# Fitting a nanobody to a Sel1 repeat protein

The surface we are looking at is made of short stretches of helix and the loops beside them. It is rich in glutamine, with some leucine and isoleucine and a few charges. It belongs to our target, a Sel1 domain repeat-containing protein from Bartonella australis.

Here is the target, which may be one domain of that protein: MYDYGQGAAQDYPEAVKWYQLAAQQGHALAQHNLGIIHRDGLGAAQNYEAAYMWSIVSLSQQQNFRTLRLRDHVASQLSQKQIARAQKATQLCINSDYKNC

And here is our starting binder, a 126-residue nanobody: EVQLQASGGGLVQAGGSLRLSCAASGRTSSINRMAWFRQAPGKEREFVTAINWRYGLTSYTDSVKGRFTISRDNAKNTVYLEMNSLKPEDTAVYYCATASDGREGYTRDVSAYDYWGQGTQVTVSS

Predicted starting complex, target first:
Amino acid sequence: MYDYGQGAAQDYPEAVKWYQLAAQQGHALAQHNLGIIHRDGLGAAQNYEAAYMWSIVSLSQQQNFRTLRLRDHVASQLSQKQIARAQKATQLCINSDYKNC
Amino acid sequence: EVQLQASGGGLVQAGGSLRLSCAASGRTSSINRMAWFRQAPGKEREFVTAINWRYGLTSYTDSVKGRFTISRDNAKNTVYLEMNSLKPEDTAVYYCATASDGREGYTRDVSAYDYWGQGTQVTVSS
């Protein structure tokens, strides 16, 4: 169950919006955090394909051991077909300069 | 500690094609991505395209989409830029650049790249 913050107007869905805006501006840490959000279903539905996509988008800009572990964990939960689908989504995301992800 | 040699520039008529290459040498094992930037006279150096080394993922500035293709040959530590349907607006010095695994920054920003080649001139006449 999500903890809706004390003294802040934000909940998990609002926090996701701010990470999305930063990720669209090419911030590798925000892209990593969107991966975690989708792996764990934090303010967004759990979605391992989206988590995989965001981990690779982040890694394409900055190598990071936590992001590598995220990628490996979610990949272990995906079929080969699901990985291929996520890889296609990754290329589309990058082609749109992170605007269509 | 990475050296970059860009080549393949020249003079071409509008609508023509050129192929640039950029060979990396030195400590190439940590390359995360390679990119092409260009600089027209009196202008800032601008992003053209990049390719991520390990995943082969590509990024293009809008003005070159559908006309330019970046590719890589990992065995030769080389990237290529196939430029088709060239326009006078493509006239510039083309620079290749690399970013190592530890380099932070937005892929399209000049500041996100560690090492730079000397550049190769592309001139497109009408």

Numbering is sequential along each chain, with no antibody scheme. Every verdict on binding comes from assessing the interface in a predicted structure, so neither structures nor outcomes are measured. Each variant adds one mutation to the best design so far, the current lead.

## The CDR2 loop

We begin with R to F at position 54. The starting design cannot be placed reliably on the target, so we cannot say what the arginine touches. As far as predicted binding goes, the mutation is detrimental. The variant has no reliable placement either, leaving no contacts to explain the result.

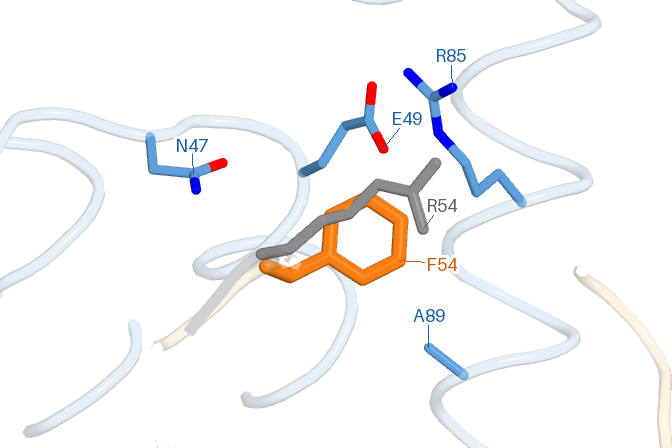
R to F at position 54, with the old binder laid onto the new pose, shows the old side chain in gray, the new in orange, and target N47, E49, R85 and A89 in blue. In every panel, a dashed line is a polar contact in that particular model; the description keeps to bonds found in a majority of the models.

Next comes L to I at position 57, where the leucine's partners are equally unknown. The computed verdict: destabilizing for binding. The pose stays uncertain, so we cannot tell why moving the side chain's branch point matters.

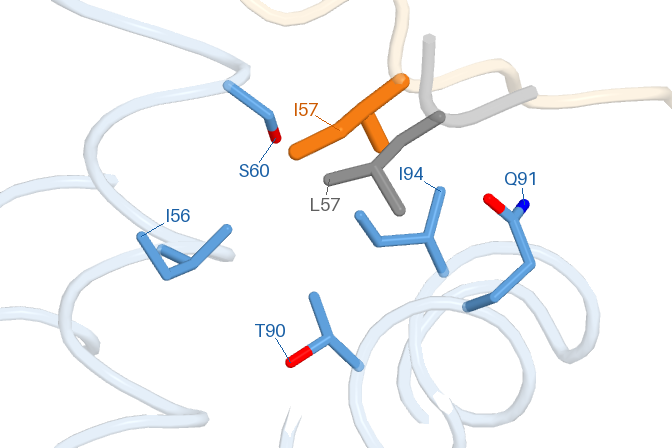
L to I at position 57 appears with target I56, S60, T90, Q91 and I94.

## CDR3 and CDR1

Now take A to S at position 112, in CDR3, again with no known contacts. This mutation makes predicted binding stronger, and the variant becomes the current lead. We now have a credible pose, yet the serine makes no lasting contact with the target. Its effect may be indirect, perhaps through the shape of the loop.

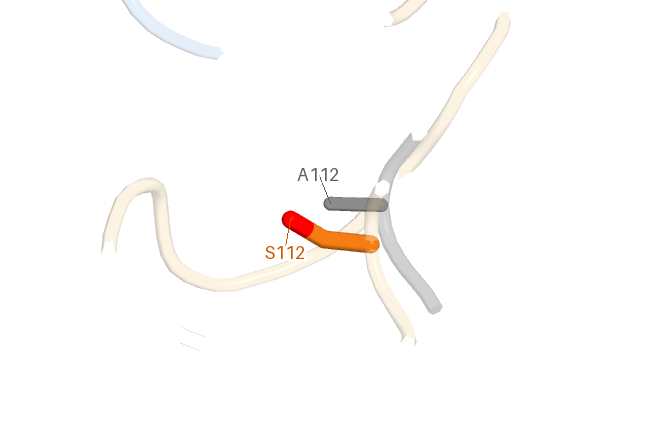
A to S at position 112 has no target residue near enough to draw.

In CDR1 we have N to I at position 32, where the asparagine grazes target L59 through Q63. Our model estimates that this greatly diminishes binding. The binder no longer settles in place, possibly because a branched, greasy side chain suits this mostly polar stretch poorly.

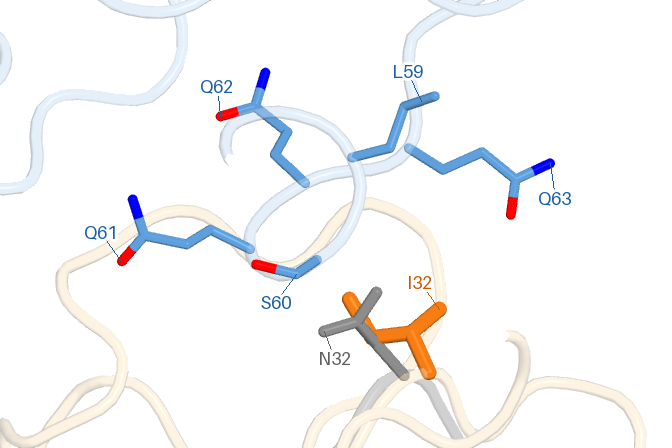
N to I at position 32 is shown beside target L59 through Q63.

Back in CDR3, consider R to V at position 108. The arginine rests against target D97 and forms a salt bridge with it. With this variant, binding is expected to decrease sharply relative to the current lead. No dependable pose remains; valine presumably lacks the reach and polarity this spot needs.

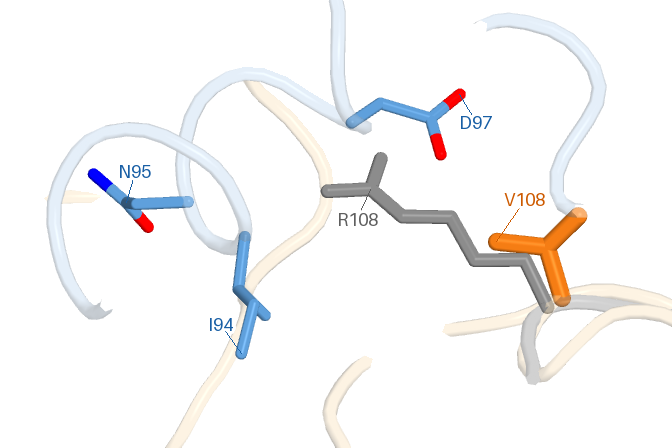
R to V at position 108 is laid onto the earlier pose, near target I94, N95 and D97.

Then comes E to Q at position 104, where the glutamate leans on target Q62. One would expect this variant to bind far more tightly than the current lead, which it replaces. The glutamine hydrogen-bonds to target Q62 and the A28 backbone, and nestles against A28 and Q61. An amide can donate hydrogen bonds where a charged carboxylate cannot, which is a likely reason.

The wider interface shifts as well. Binder N32 and S59 gain hydrogen bonds to the backbones of target S60 and I94, respectively, and binder Y55 settles against target S60. Meanwhile, binder R33, K65 and Y106 lose their bonds to target Q61, N95 and D97.

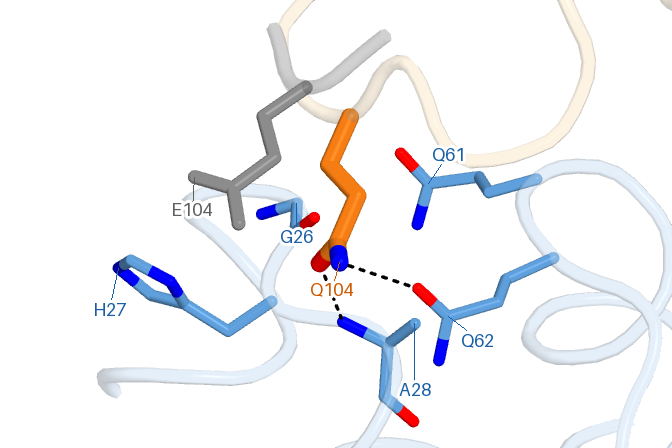
E to Q at position 104, with the old binder laid onto the new pose, is shown with target A28, Q61 and Q62.

## Around target S60 and Q63

Our next mutation is R to P at position 54. The arginine now lies against target Q63 and hydrogen-bonds to it. For binding the target, the change is predicted to be highly detrimental. The pose becomes uncertain. Proline cannot replace that side-chain bond, and its ring may distort CDR2.

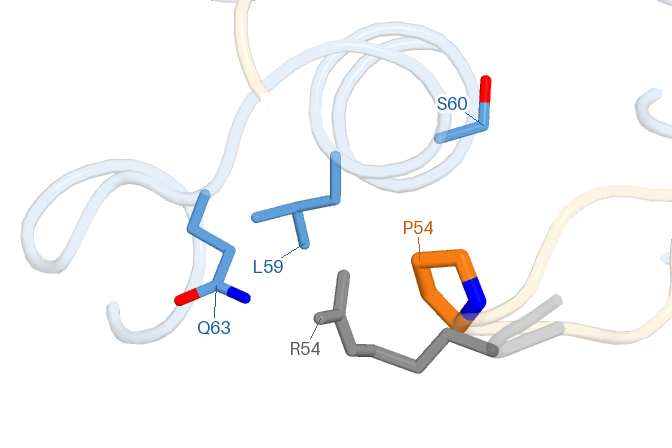
R to P at position 54 appears with target L59, S60 and Q63.

Now N to K at position 32, whose asparagine hydrogen-bonds to the backbone of target S60. The modelled verdict: strongly destabilizing for binding. There is no trustworthy pose to inspect. Since both isoleucine and lysine fare badly, the position probably favors a compact, neutral hydrogen-bonding group.

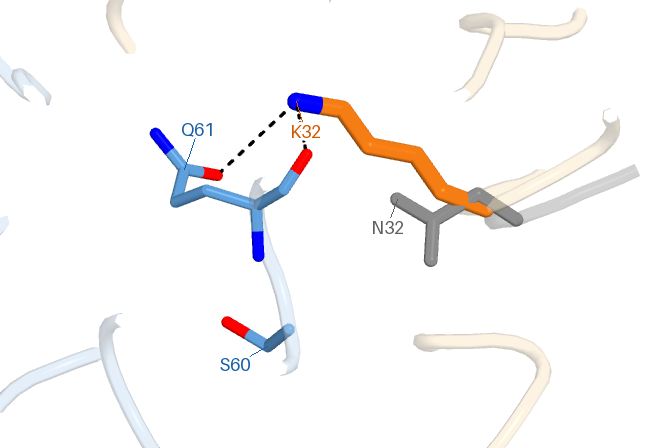
N to K at position 32 is drawn with target S60 and Q61.

## From target Q87 to D97

Take G to Q at position 56, in CDR2, where the glycine just brushes target Q91. This makes modelled binding weaker. The binder backbone at positions 55 and 56 now hydrogen-bonds to target Q87, and binder K65 engages target N95. But binder N32 and N52 lose their bonds to the backbone of target S60, which suggests that those matter more than the new contacts.

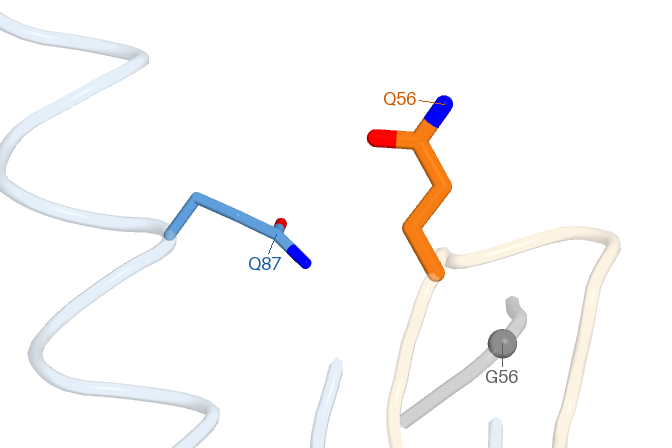
G to Q at position 56 is shown with target Q87.

Next is R to H at position 108. The arginine now hydrogen-bonds to the backbone of target N95 and sits against target D97, which its own backbone also bonds to. Our model estimates that histidine diminishes binding. It keeps the D97 contacts but loses the N95 bond. Binder S59 switches its bond from target I94 to N95, and binder Q104 slips off target Q61. As with valine, shorter reach may be the problem.

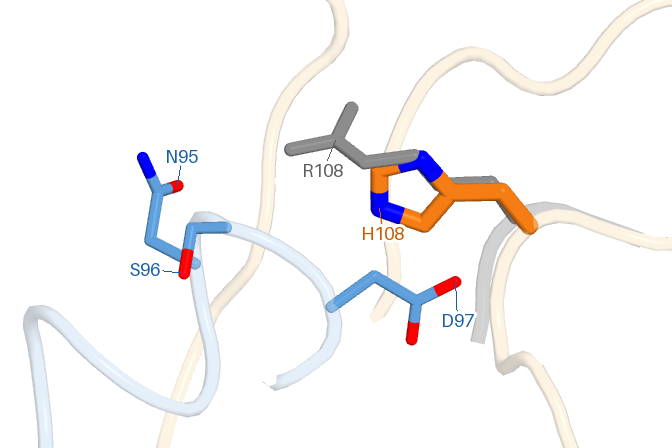
R to H at position 108 appears beside target N95, S96 and D97.

## Around target L59 to Q61

Consider Y to G at position 55, in CDR2. The tyrosine lies across target I56, L59 and S60 and hydrogen-bonds to target R71. With glycine there, binding is expected to fall far below that of the current lead. The binder has no clear placement, plausibly because the ring's packing is gone and the loop is more flexible.

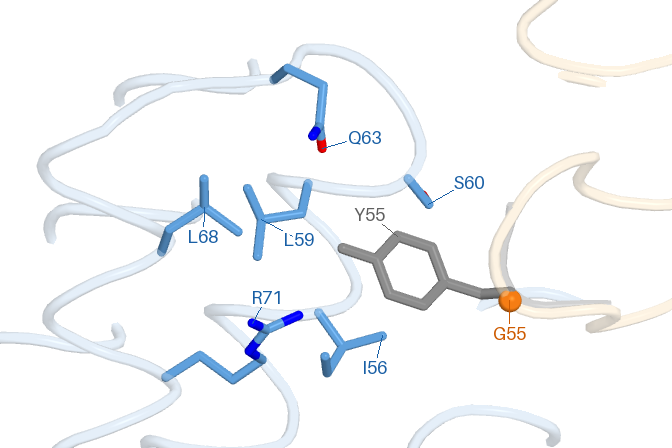
Y to G at position 55 is laid onto the earlier pose, with target I56, L59, S60 and R71.

Y to T at position 55 replaces the same tyrosine, with the same partners. One would expect this variant to bind much more weakly than the current lead. Its pose is unresolved. Threonine has a hydroxyl, but is probably too short to cover the patch.

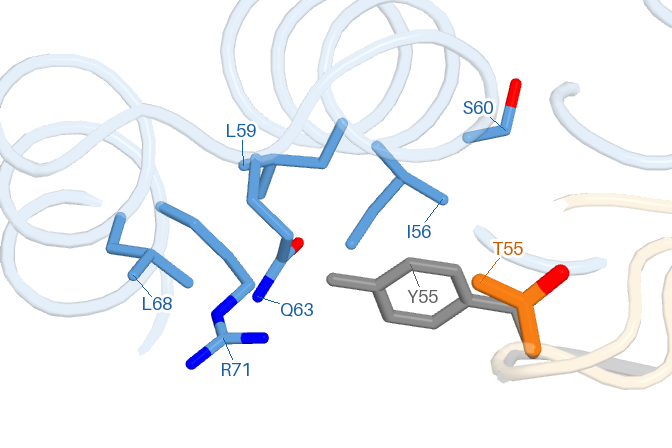
Y to T at position 55 is overlaid on the earlier pose, near target I56, L59, S60 and R71.

Over in CDR3 we have R to Y at position 103, where the arginine only skims target Q61. As far as computed binding goes, this is severely detrimental. No convincing pose emerges, and so light a contact does not explain so large a loss.

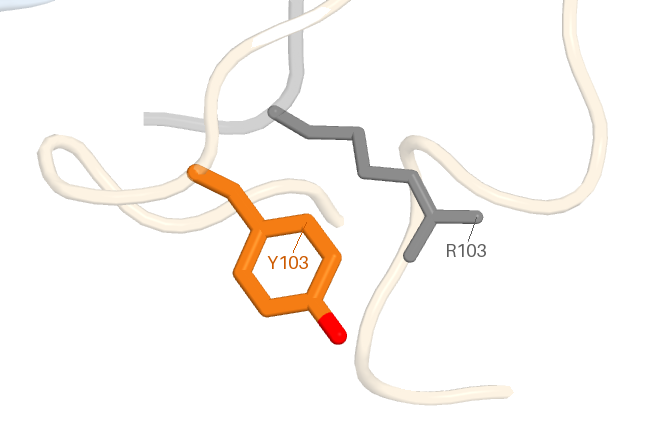
R to Y at position 103 is shown with no target residue within drawing range.

Now Y to A at position 55, where the tyrosine meets target I56, L59, S60 and R71. The predicted verdict: heavily destabilizing for binding. The placement is unreliable. Alanine is less flexible than glycine, so the missing ring looks like the shared cause.

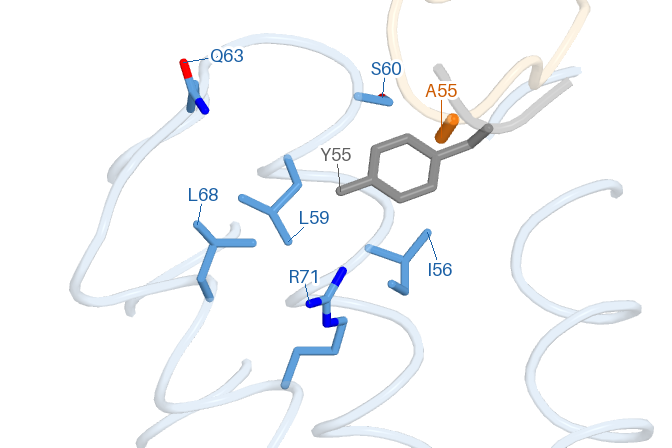
Y to A at position 55 appears among target I56, L59, S60 and R71.

## Along CDR2 and CDR3

We turn to W to M at position 53, where the tryptophan has no consistent partner on the target. The mutation makes predicted binding stronger, and we carry it forward in the current lead. Methionine has no consistent partner either, so contacts do not account for the gain.

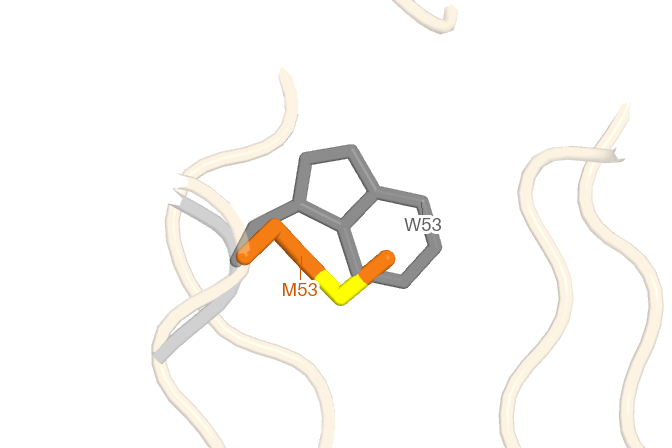
W to M at position 53 has no target residue close enough to show.

Next, Y to S at position 55. In this lead the tyrosine rests on target L59 and S60. Our model estimates that serine greatly diminishes binding. The pose is lost, as with the other small replacements. Since the bond to target R71 is already absent from this lead, packing seems to be the tyrosine's main contribution.

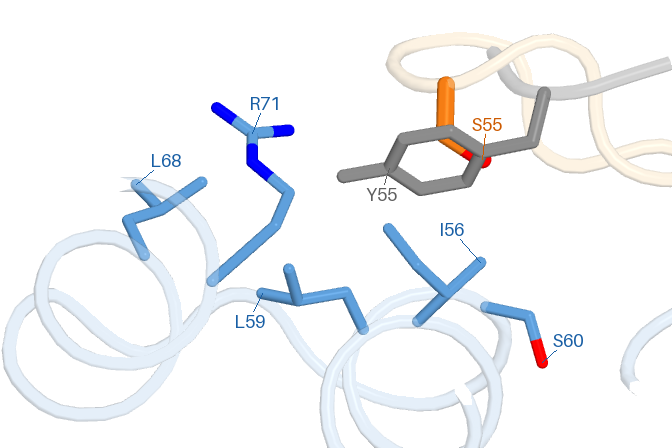
Y to S at position 55 is drawn with target I56, L59, S60, L68 and R71.

In CDR3, take T to N at position 107. The threonine hydrogen-bonds to target D97 through both backbone and side chain. Binding is expected to increase relative to the current lead, and this variant takes over. Asparagine keeps only the backbone bond, while binder Y106 gains one to the backbone of target Q24. A small adjustment of the loop may more than repay the loss.

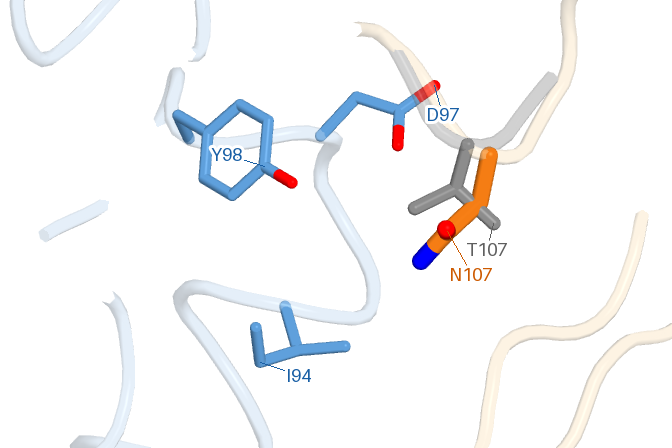
T to N at position 107 appears with target I94, D97 and Y98.

## The whole interface

The best design overall carries W to M at position 53, E to Q at 104, T to N at 107 and A to S at 112. It has a confidently modelled interface and is predicted to bind far better than the start.

Here is its sequence: EVQLQASGGGLVQAGGSLRLSCAASGRTSSINRMAWFRQAPGKEREFVTAINMRYGLTSYTDSVKGRFTISRDNAKNTVYLEMNSLKPEDTAVYYCATASDGRQGYNRDVSSYDYWGQGTQVTVSS

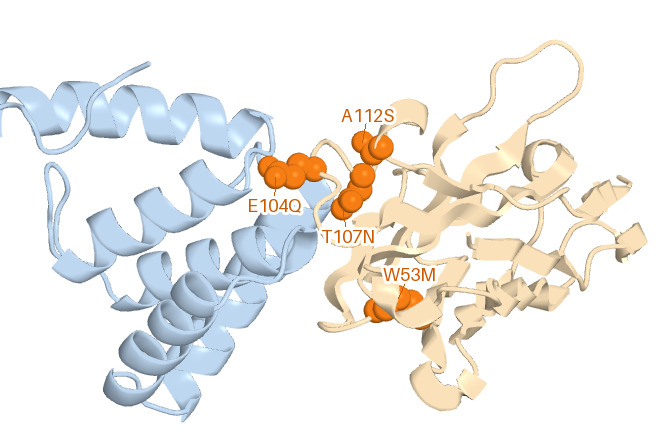
The final complex shows the target in pale blue, the binder in pale orange, and the side chains that differ from the start as orange spheres.

So what does this target want? In CDR3, the predictions favor a neutral amide at position 104, reaching target A28, Q61 and Q62, and a long arginine at 108, beside target N95 and D97. Between them, binder Y106 lies against target Q25, D97 and Y98, and asparagine is preferred to threonine at 107.

In the other loops, they favor an aromatic ring at 55, over target L59 and S60, and a compact amide at 32, which joins binder N52 in holding the S60 backbone. Binder L57 covers target T90, Q91 and I94, and binder R54 meets target Q63. Methionine at 53 and serine at 112 appear to help indirectly.

The predictions argue against small residues at 55, isoleucine or lysine at 32, phenylalanine or proline at 54, isoleucine at 57, and valine or histidine at 108. They also favor keeping binder G56 and R103, a reminder that a residue making little contact is not necessarily free to change.